User: The target is a VOC domain-containing protein.

Target sequence: MILNHVSVGASDVVKAVGFYDSVLSTLSIKRAHYIENIAAAYGENFEFWVGSPCEGKATSSNGAHVAFNAPSKEAVDQFYARAIELGGSCAGKPGLRPEYGEAYYAAFVRDLDGNKIEAVSM

Starting nanobody, numbered sequentially along the chain: DVQLVESGGGLVQAGGSLRLSCAASGFTYSIDFSYWGRQAPGKGREWVSGIIEGAGFMAYASSVKGRFTISRDNAKNTLYLQMNNLKPEDTALYYCVKGVMIRDPKTGKPEVVEYWGQGTQVTVSS

This is the structural model for those sequences.
Amino acid sequence: MILNHVSVGASDVVKAVGFYDSVLSTLSIKRAHYIENIAAAYGENFEFWVGSPCEGKATSSNGAHVAFNAPSKEAVDQFYARAIELGGSCAGKPGLRPEYGEAYYAAFVRDLDGNKIEAVSM
Amino acid sequence: DVQLVESGGGLVQAGGSLRLSCAASGFTYSIDFSYWGRQAPGKGREWVSGIIEGAGFMAYASSVKGRFTISRDNAKNTLYLQMNNLKPEDTALYYCVKGVMIRDPKTGKPEVVEYWGQGTQVTVSS
Repeated sequence: MILNHVSVGASDVVKAVGFYDSVLSTLSIKRAHYIENIAAAYGENFEFWVGSPCEGKATSSNGAHVAFNAPSKEAVDQFYARAIELGGSCAGKPGLRPEYGEAYYAAFVRDLDGNKIEAVSM
Repeated sequence: DVQLVESGGGLVQAGGSLRLSCAASGFTYSIDFSYWGRQAPGKGREWVSGIIEGAGFMAYASSVKGRFTISRDNAKNTLYLQMNNLKPEDTALYYCVKGVMIRDPKTGKPEVVEYWGQGTQVTVSS
């Protein structure tokens, strides 16, 4: 695994943690650490972080996204549904993406700050 | 042994300023994050401001944003809190917390170990 960790910015960390706690739980990904009002880490190896940037407002880069491994197609569906329920927006409905692989099943959403995230089952 | 020692507290009039320091010693690992918290008499703990070095995160509680500034001097291994325009509501015991992320040598899994200072009293009179 070539990535040690990835981070995204949030303008309201408390709200972002509420979003990610619930949404990532659909993929069996737990919050590993929380530094109150600053940042939270997810995954056994602290692979994904969400937090308040040191400089300026939280922004999202056009063309960037973070993909999470999902244990099943059902988890991908639940990830998408939960993200929409909590105020995220659709960036790609759950479905097969044969152009990426015949078993590639994925959904894409934007979080509360516009960061694009994906759940994928293979 | 690991030690965190806060200083710079005291009695100050409303509208005044204080600069708190948190000097760290005895750490055998790099410090990964630091923050200030406070506890007013008869109240629960409230975080004030913090820094996460590697991820580039920093934040302030809404009650102090614009008045307090967190900073650090890595050469002295010291965390600072500059407190301006102090209000009676800022009266509290101020403490620092520093954390290190270490990996279990057998499993490679990260763990966070937090160290807490004893605190320095800030009293703001009206």

Expert: All structures and binding changes here are computational predictions, and none is confirmed by measurement.

User: For the first trial, is the F57M+M101V variant predicted to bind less well than the starting sequence?

Expert: Yes, weaker binding is predicted. Binder Phe57 in CDR2 loses its ring, and Met101 in CDR3 becomes shorter and branched. Neither design docks reliably, so contacts cannot explain the drop. The start remains the parent sequence, the best design so far.

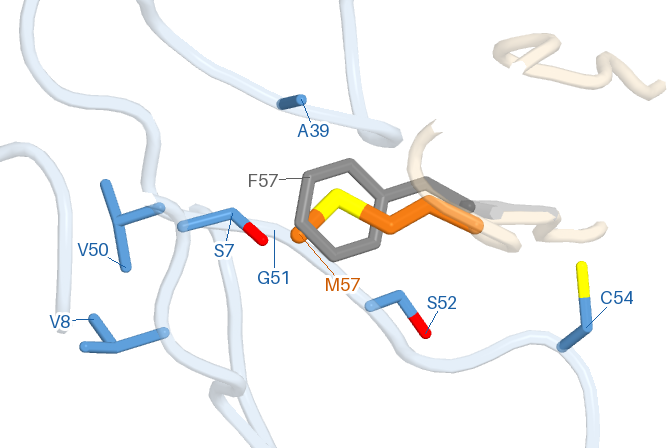
F57M near target Ser7, Val50 and Gly51, with the old side chain gray, the new one orange and target residues blue. In every panel, a dashed line is a polar contact in that particular model; a bond that most other predictions lack is treated as absent in the text.

User: Characterise the effect of F57V+V112Y on binding.

Expert: Unfavourable: binding is predicted to suffer. The pair removes an aromatic ring from CDR2 and adds one to CDR3, with no dependable binding mode emerging.

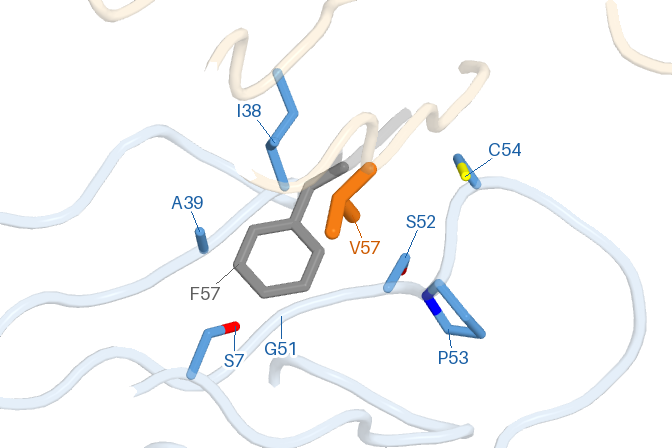
F57V near target Ser7, Gly51 and Ser52.

User: Tell me whether G50S+P110H leaves binding better or worse than the parent sequence.

Expert: Worse, by prediction. Binder Gly50 in CDR2 gains a small polar side chain and Pro110 in CDR3 gives up its rigid ring, but the nanobody's placement stays uncertain.

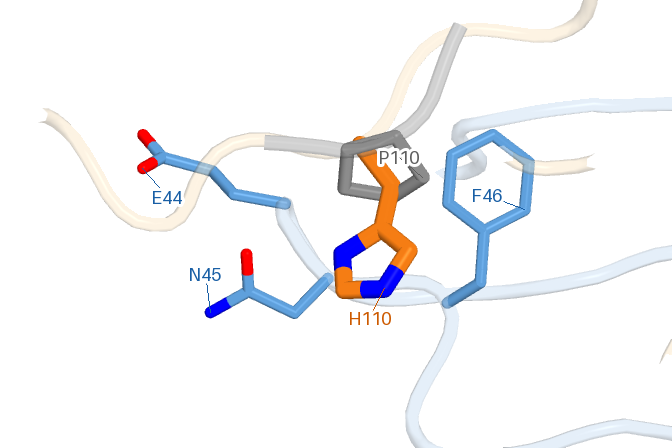
P110H near target Glu44, Asn45 and Phe46.

User: Thinking about F57V+M58Y. Worth it?

Expert: Probably not; binding is predicted to fall. Shifting the aromatic side chain one place along CDR2 yields no trustworthy complex to interpret.

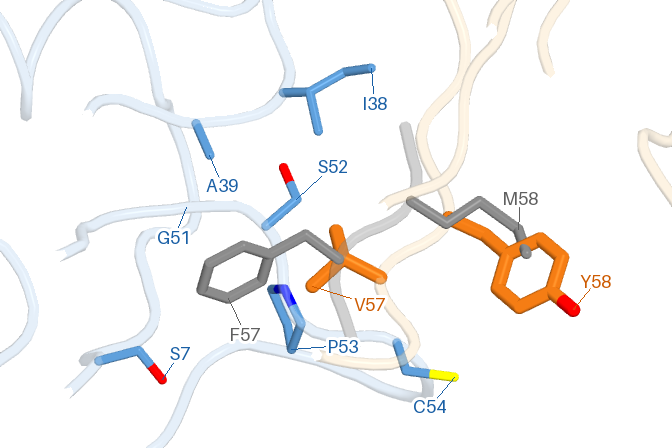
F57V+M58Y near target Ile38, Ser52 and Cys54.

User: Would I51N+G56I+K109E be expected to bind less well than the parent sequence?

Expert: No, comparable binding is expected. Faint contacts appear in CDR2: Asn51 grazes target Ile38, and Ile56 brushes target His5, Ser7 and Ser52 through Cys54. Glu109 in CDR3 finds no lasting partner. The parent sequence stays.

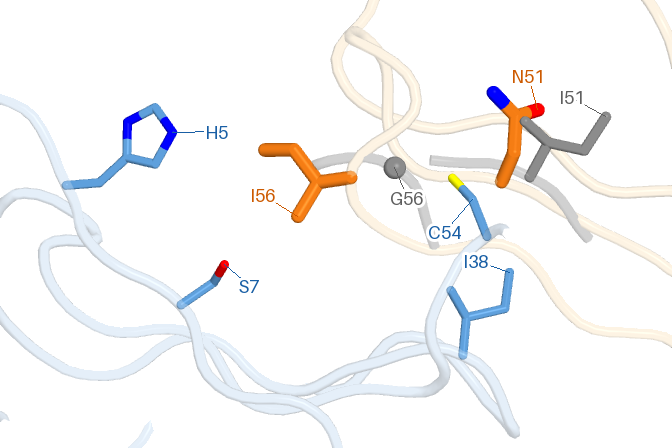
G56I+I51N near target His5, Ser7, Ile38 and Cys54.

User: Characterise the effect of G50D+I51Y.

Expert: Unfavourable: predicted binding suffers. A charge and a large ring enter CDR2 side by side, and without a reliable pose the cause is unclear.

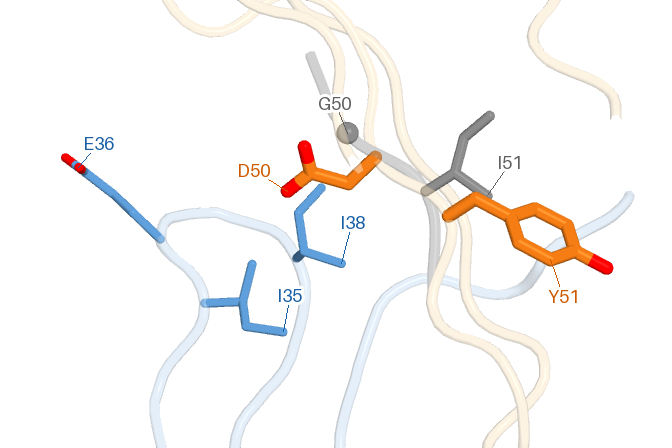
G50D+I51Y near target Ile35, Glu36 and Ile38.

User: Does F57W+V112Q leave binding better or worse?

Expert: Worse, as modelled. The CDR2 ring grows and a hydrophobic CDR3 residue turns polar, but docking remains unresolved. The start is still the parent sequence.

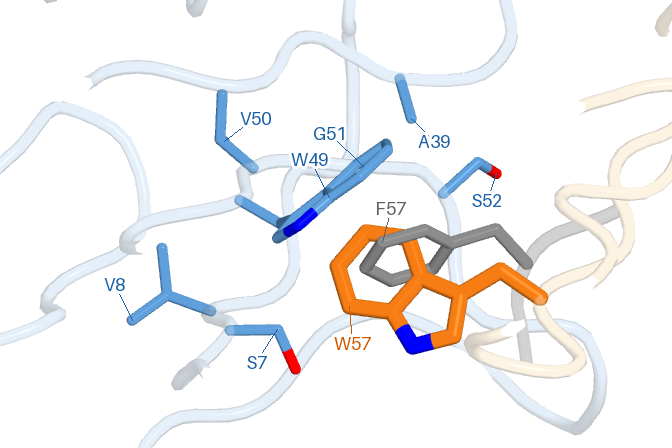
F57W near target Ser7, Trp49 and Gly51.

User: Thinking about F33Y+A55L+P110K. Worth it?

Expert: Probably, yes. A large gain in binding is predicted, and a defined interface appears. In CDR1, Tyr33 lies against target His33 and Ile35 and hydrogen-bonds to that histidine, something a phenylalanine side chain lacks the hydroxyl for. In CDR2, Leu55 offers more hydrophobic surface than alanine and rests on target Trp49. In CDR3, Lys110 lies along target Asn45 and Phe46. No mutation can be credited alone, and all three enter the parent sequence.

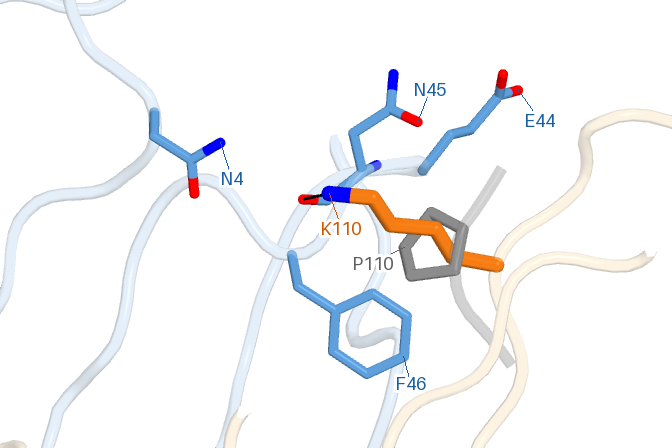
P110K near target Asn4, Glu44, Asn45 and Phe46.

User: Is G50A+I51L+V112L predicted to bind less well than this new parent sequence?

Expert: Yes, much weaker binding is predicted. Binder Ala50 presses on target Ile38, which glycine only grazed, while Leu51 loses isoleucine's faint touch there. Binder Leu112 keeps valine's partners, target His33 and Phe46. Binder Lys110 gains a hydrogen bond to target Asn4, but framework Trp47 loses both its packing and its hydrogen bond with target Glu36. A side chain at position 50 may crowd this patch.

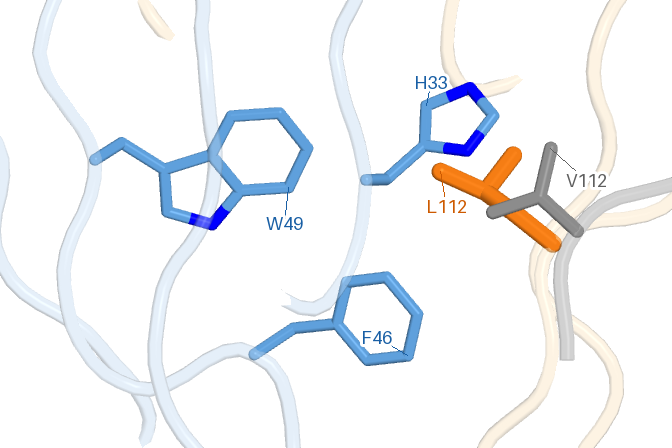
V112L near target His33, Phe46 and Trp49.

User: Characterise the effect of Y35L+G50Y+G56S.

Expert: Strongly unfavourable in the prediction. In CDR1, Leu35 skims target Ile35 and Ile38 as tyrosine did, and binder Ser56 retains the backbone hydrogen bond to target Cys54. Binder Tyr50 now leans on target Ile38, and Trp47 comes away from target Glu36 and Asn37, again suggesting crowding. Binder Leu55 reaches target His5, without rescuing the design.

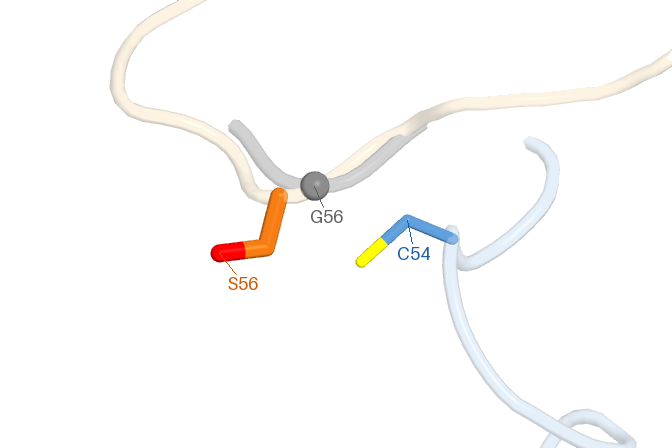
G56S beside target Cys54.

User: Tell me whether L55G+V112L leaves binding better or worse.

Expert: Far worse, by prediction. Binder Gly55 gives up leucine's contact with target Trp49 and merely brushes Ser7, while binder Leu112 still meets target His33 and Phe46. Binder Ile52 and Phe57 pick up contact with the tryptophan, and Phe57 with target Val8 too. Losing leucine's hydrophobic cover is a plausible cause, though V112L may contribute.

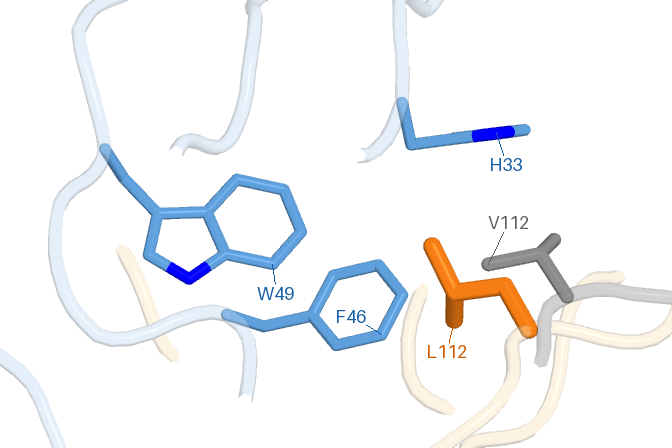
V112L beside target His33, Phe46 and Trp49.

User: Thinking about M101V+E111I. Worth it?

Expert: Probably, yes. A gain in binding is predicted. Binder Val101 sits against target Phe46 as methionine did, and Ile111 touches it as lightly as glutamate did. The new contacts lie elsewhere in CDR3: Arg103 hydrogen-bonds to target Asn45, Lys109 settles against target Glu44, and Lys110 pairs with that glutamate's backbone. Two β-branched residues may steady the loop, and removing a negative charge may ease its approach to the glutamate. Both mutations are carried forward.

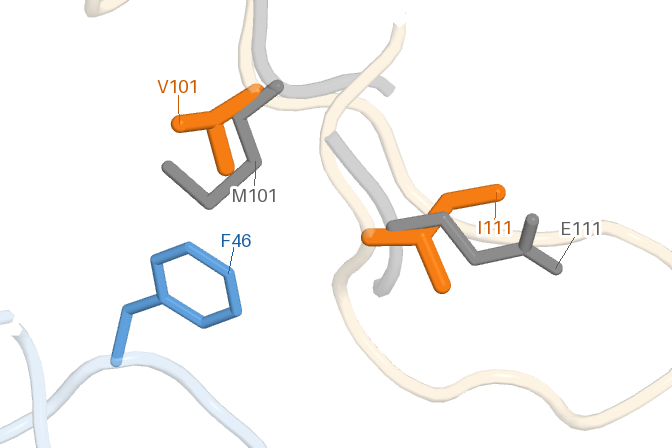
M101V+E111I beside target Phe46.

User: Would I31N+F57V be expected to bind less well than the updated parent sequence?

Expert: Yes, far weaker binding is expected. In CDR1, polar Asn31 abandons isoleucine's contacts with target His5 and Trp49. Binder Phe57 spans target Ser7, Ala39, Val50, Gly51 and Ser52, whereas valine reaches only Gly51 and Ser52. Hydrogen bonds from binder Trp47 to target Glu36 and from binder Met58 to target Ser52 also go. Both mutations remove hydrophobic contact, so either could be responsible.

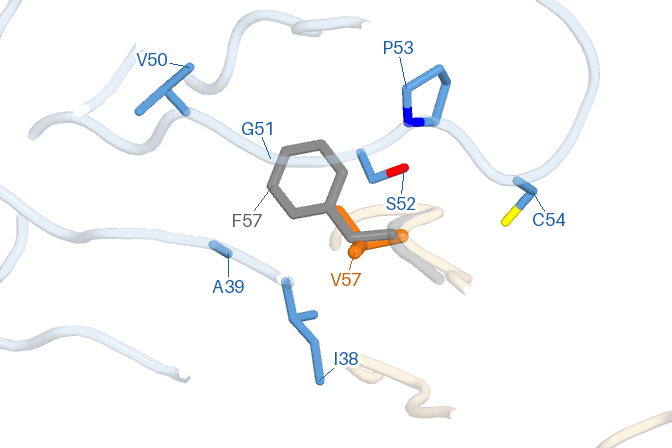
F57V beside target Ala39, Val50, Gly51 and Ser52.

User: Characterise the effect of G50T+L55I.

Expert: Very unfavourable: computed binding drops sharply. Binder Ile55 preserves leucine's contact with target Trp49. Binder Thr50 bears on target Ile38, and Trp47 again loses hold of target Glu36. Alanine, tyrosine and threonine share this pattern, suggesting little room for any side chain at position 50, though none is tested alone.

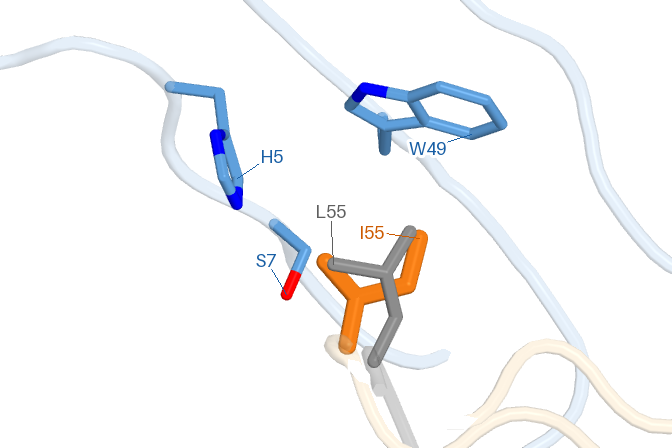
L55I near target His5, Ser7 and Trp49.

User: Does S30D+S34M leave binding better or worse?

Expert: Better, by prediction, though the contacts do not explain why. Neither CDR1 position steadily touches the target before or after, and binder Trp47 even loses its hydrogen bond to the backbone of target Glu36, so that bond seems dispensable. An effect on loop shape is possible. Both mutations join the parent sequence.

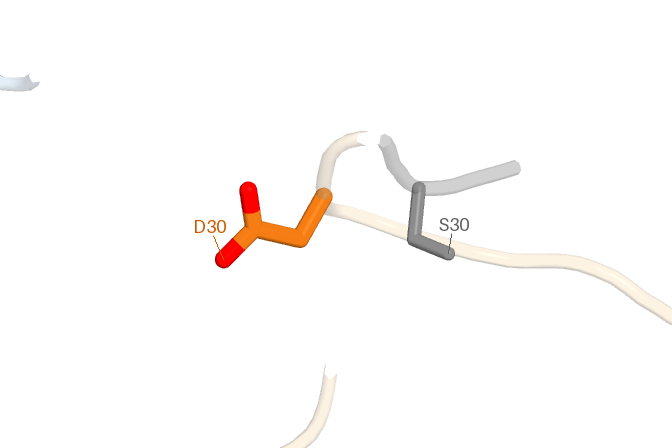
S30D, with no target residue close enough to be drawn.

User: Thinking about L55M+F57S+A59H. Worth it?

Expert: Probably not; binding is predicted to fall steeply, and the nanobody no longer docks convincingly. In the parent sequence, Leu55 covers target Trp49, Phe57 spreads over the patch around target Gly51, and Ala59 fits against target Ile38. Changing all three probably removes too much of the CDR2 fit.

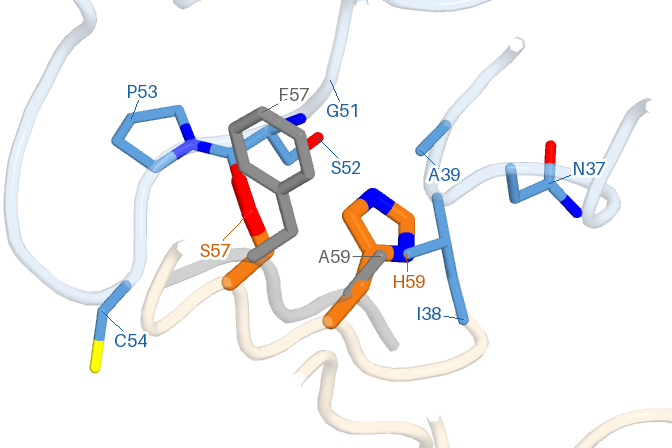
F57S+A59H near target Ile38, Gly51 and Ser52.

User: Is A59L+V101A predicted to bind less well than the parent sequence?

Expert: Yes, a large loss is predicted. Binder Leu59 meets target Asn37 and Ser52 instead of alanine's partner, Ile38. Binder Trp47 also loses that isoleucine, while Phe57 gains it. Binder Ala101 still touches target Phe46, with a smaller side chain. Extra bulk at 59 may disturb the fit, but the trimming at 101 could matter too.

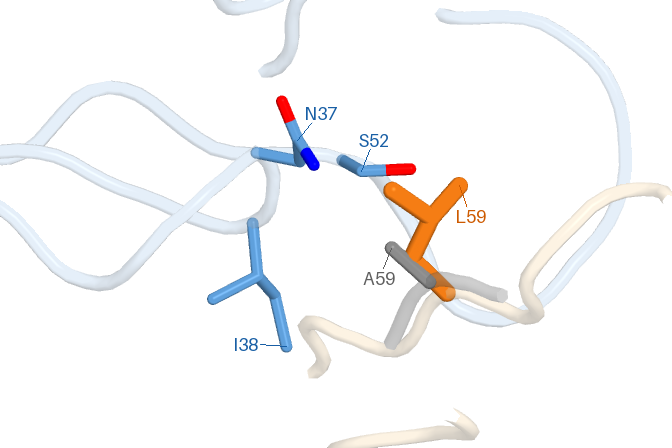
A59L near target Asn37, Ile38 and Ser52.

User: Characterise the effect of L55F+F57R.

Expert: Strongly unfavourable, as modelled. Binder Phe55 keeps target Trp49 and adds His5, and binder Ile52 also reaches the tryptophan. Binder Arg57 hydrogen-bonds to target Ser7 and the backbone of Gly51 and Ser52, but loses phenylalanine's contacts with target Ala39 and Val50. Binder Gly56 and Met58 lose their backbone pairing with target Cys54 and Ser52, and Met58 no longer rests on the cysteine. The new hydrogen bonds apparently cannot replace that close fit.

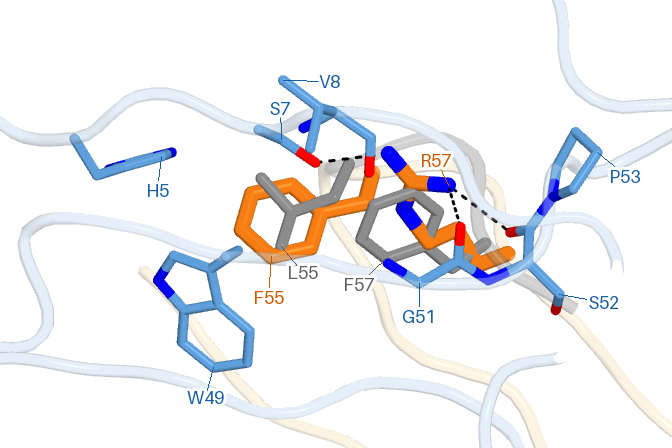
F57R+L55F near target His5, Ser7, Trp49, Gly51 and Ser52.

User: Which design comes out best overall?

Expert: The one carrying S30D+F33Y+S34M+A55L+M101V+P110K+E111I. It is predicted to bind far better than the start, with a confidently modelled interface.

Final sequence: DVQLVESGGGLVQAGGSLRLSCAASGFTYDIDYMYWGRQAPGKGREWVSGIIEGLGFMAYASSVKGRFTISRDNAKNTLYLQMNNLKPEDTALYYCVKGVVIRDPKTGKKIVVEYWGQGTQVTVSS

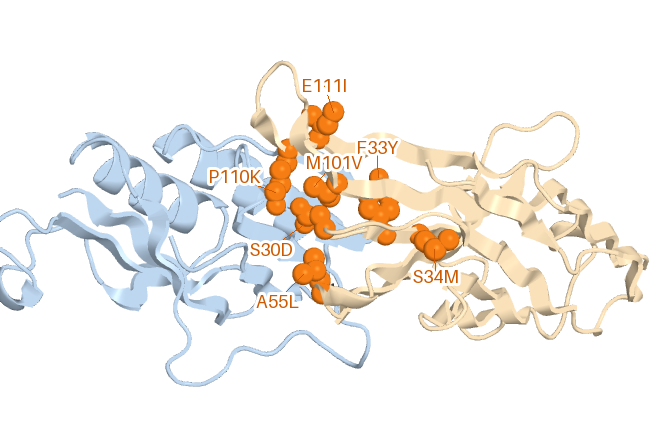
The whole final complex, with the target pale blue, the binder pale orange and side chains that differ from the start as orange spheres.

User: What does this target want from a binder?

Expert: The predictions favour hydrophobic cover over its exposed strands, edged by backbone hydrogen bonds. Binder Ile31 and Leu55 cover target Trp49, and Phe57 spreads across the patch around target Gly51, while Gly56 and Met58 pair with the backbone of target Cys54 and Ser52. Binder Trp47, Ile52 and a small Ala59 gather around target Ile38, and Tyr33 offers target His33 both a ring and a hydrogen bond.

In CDR3, they favour compact hydrophobic side chains, Val101 and Val112, against target Phe46. Long basic residues suit the neighbouring polar loop: binder Arg103 hydrogen-bonds to target Asn45, Lys109 forms a salt bridge with target Glu44, and Lys110 bonds to that glutamate's backbone.

They disfavour adding a side chain at binder position 50, replacing Phe57 or Leu55, enlarging Ala59 and making Ile31 polar. Because the mutations all come in combinations, these preferences are inferences, best supported at positions 50 and 57, where many different replacements accompany weaker predicted binding.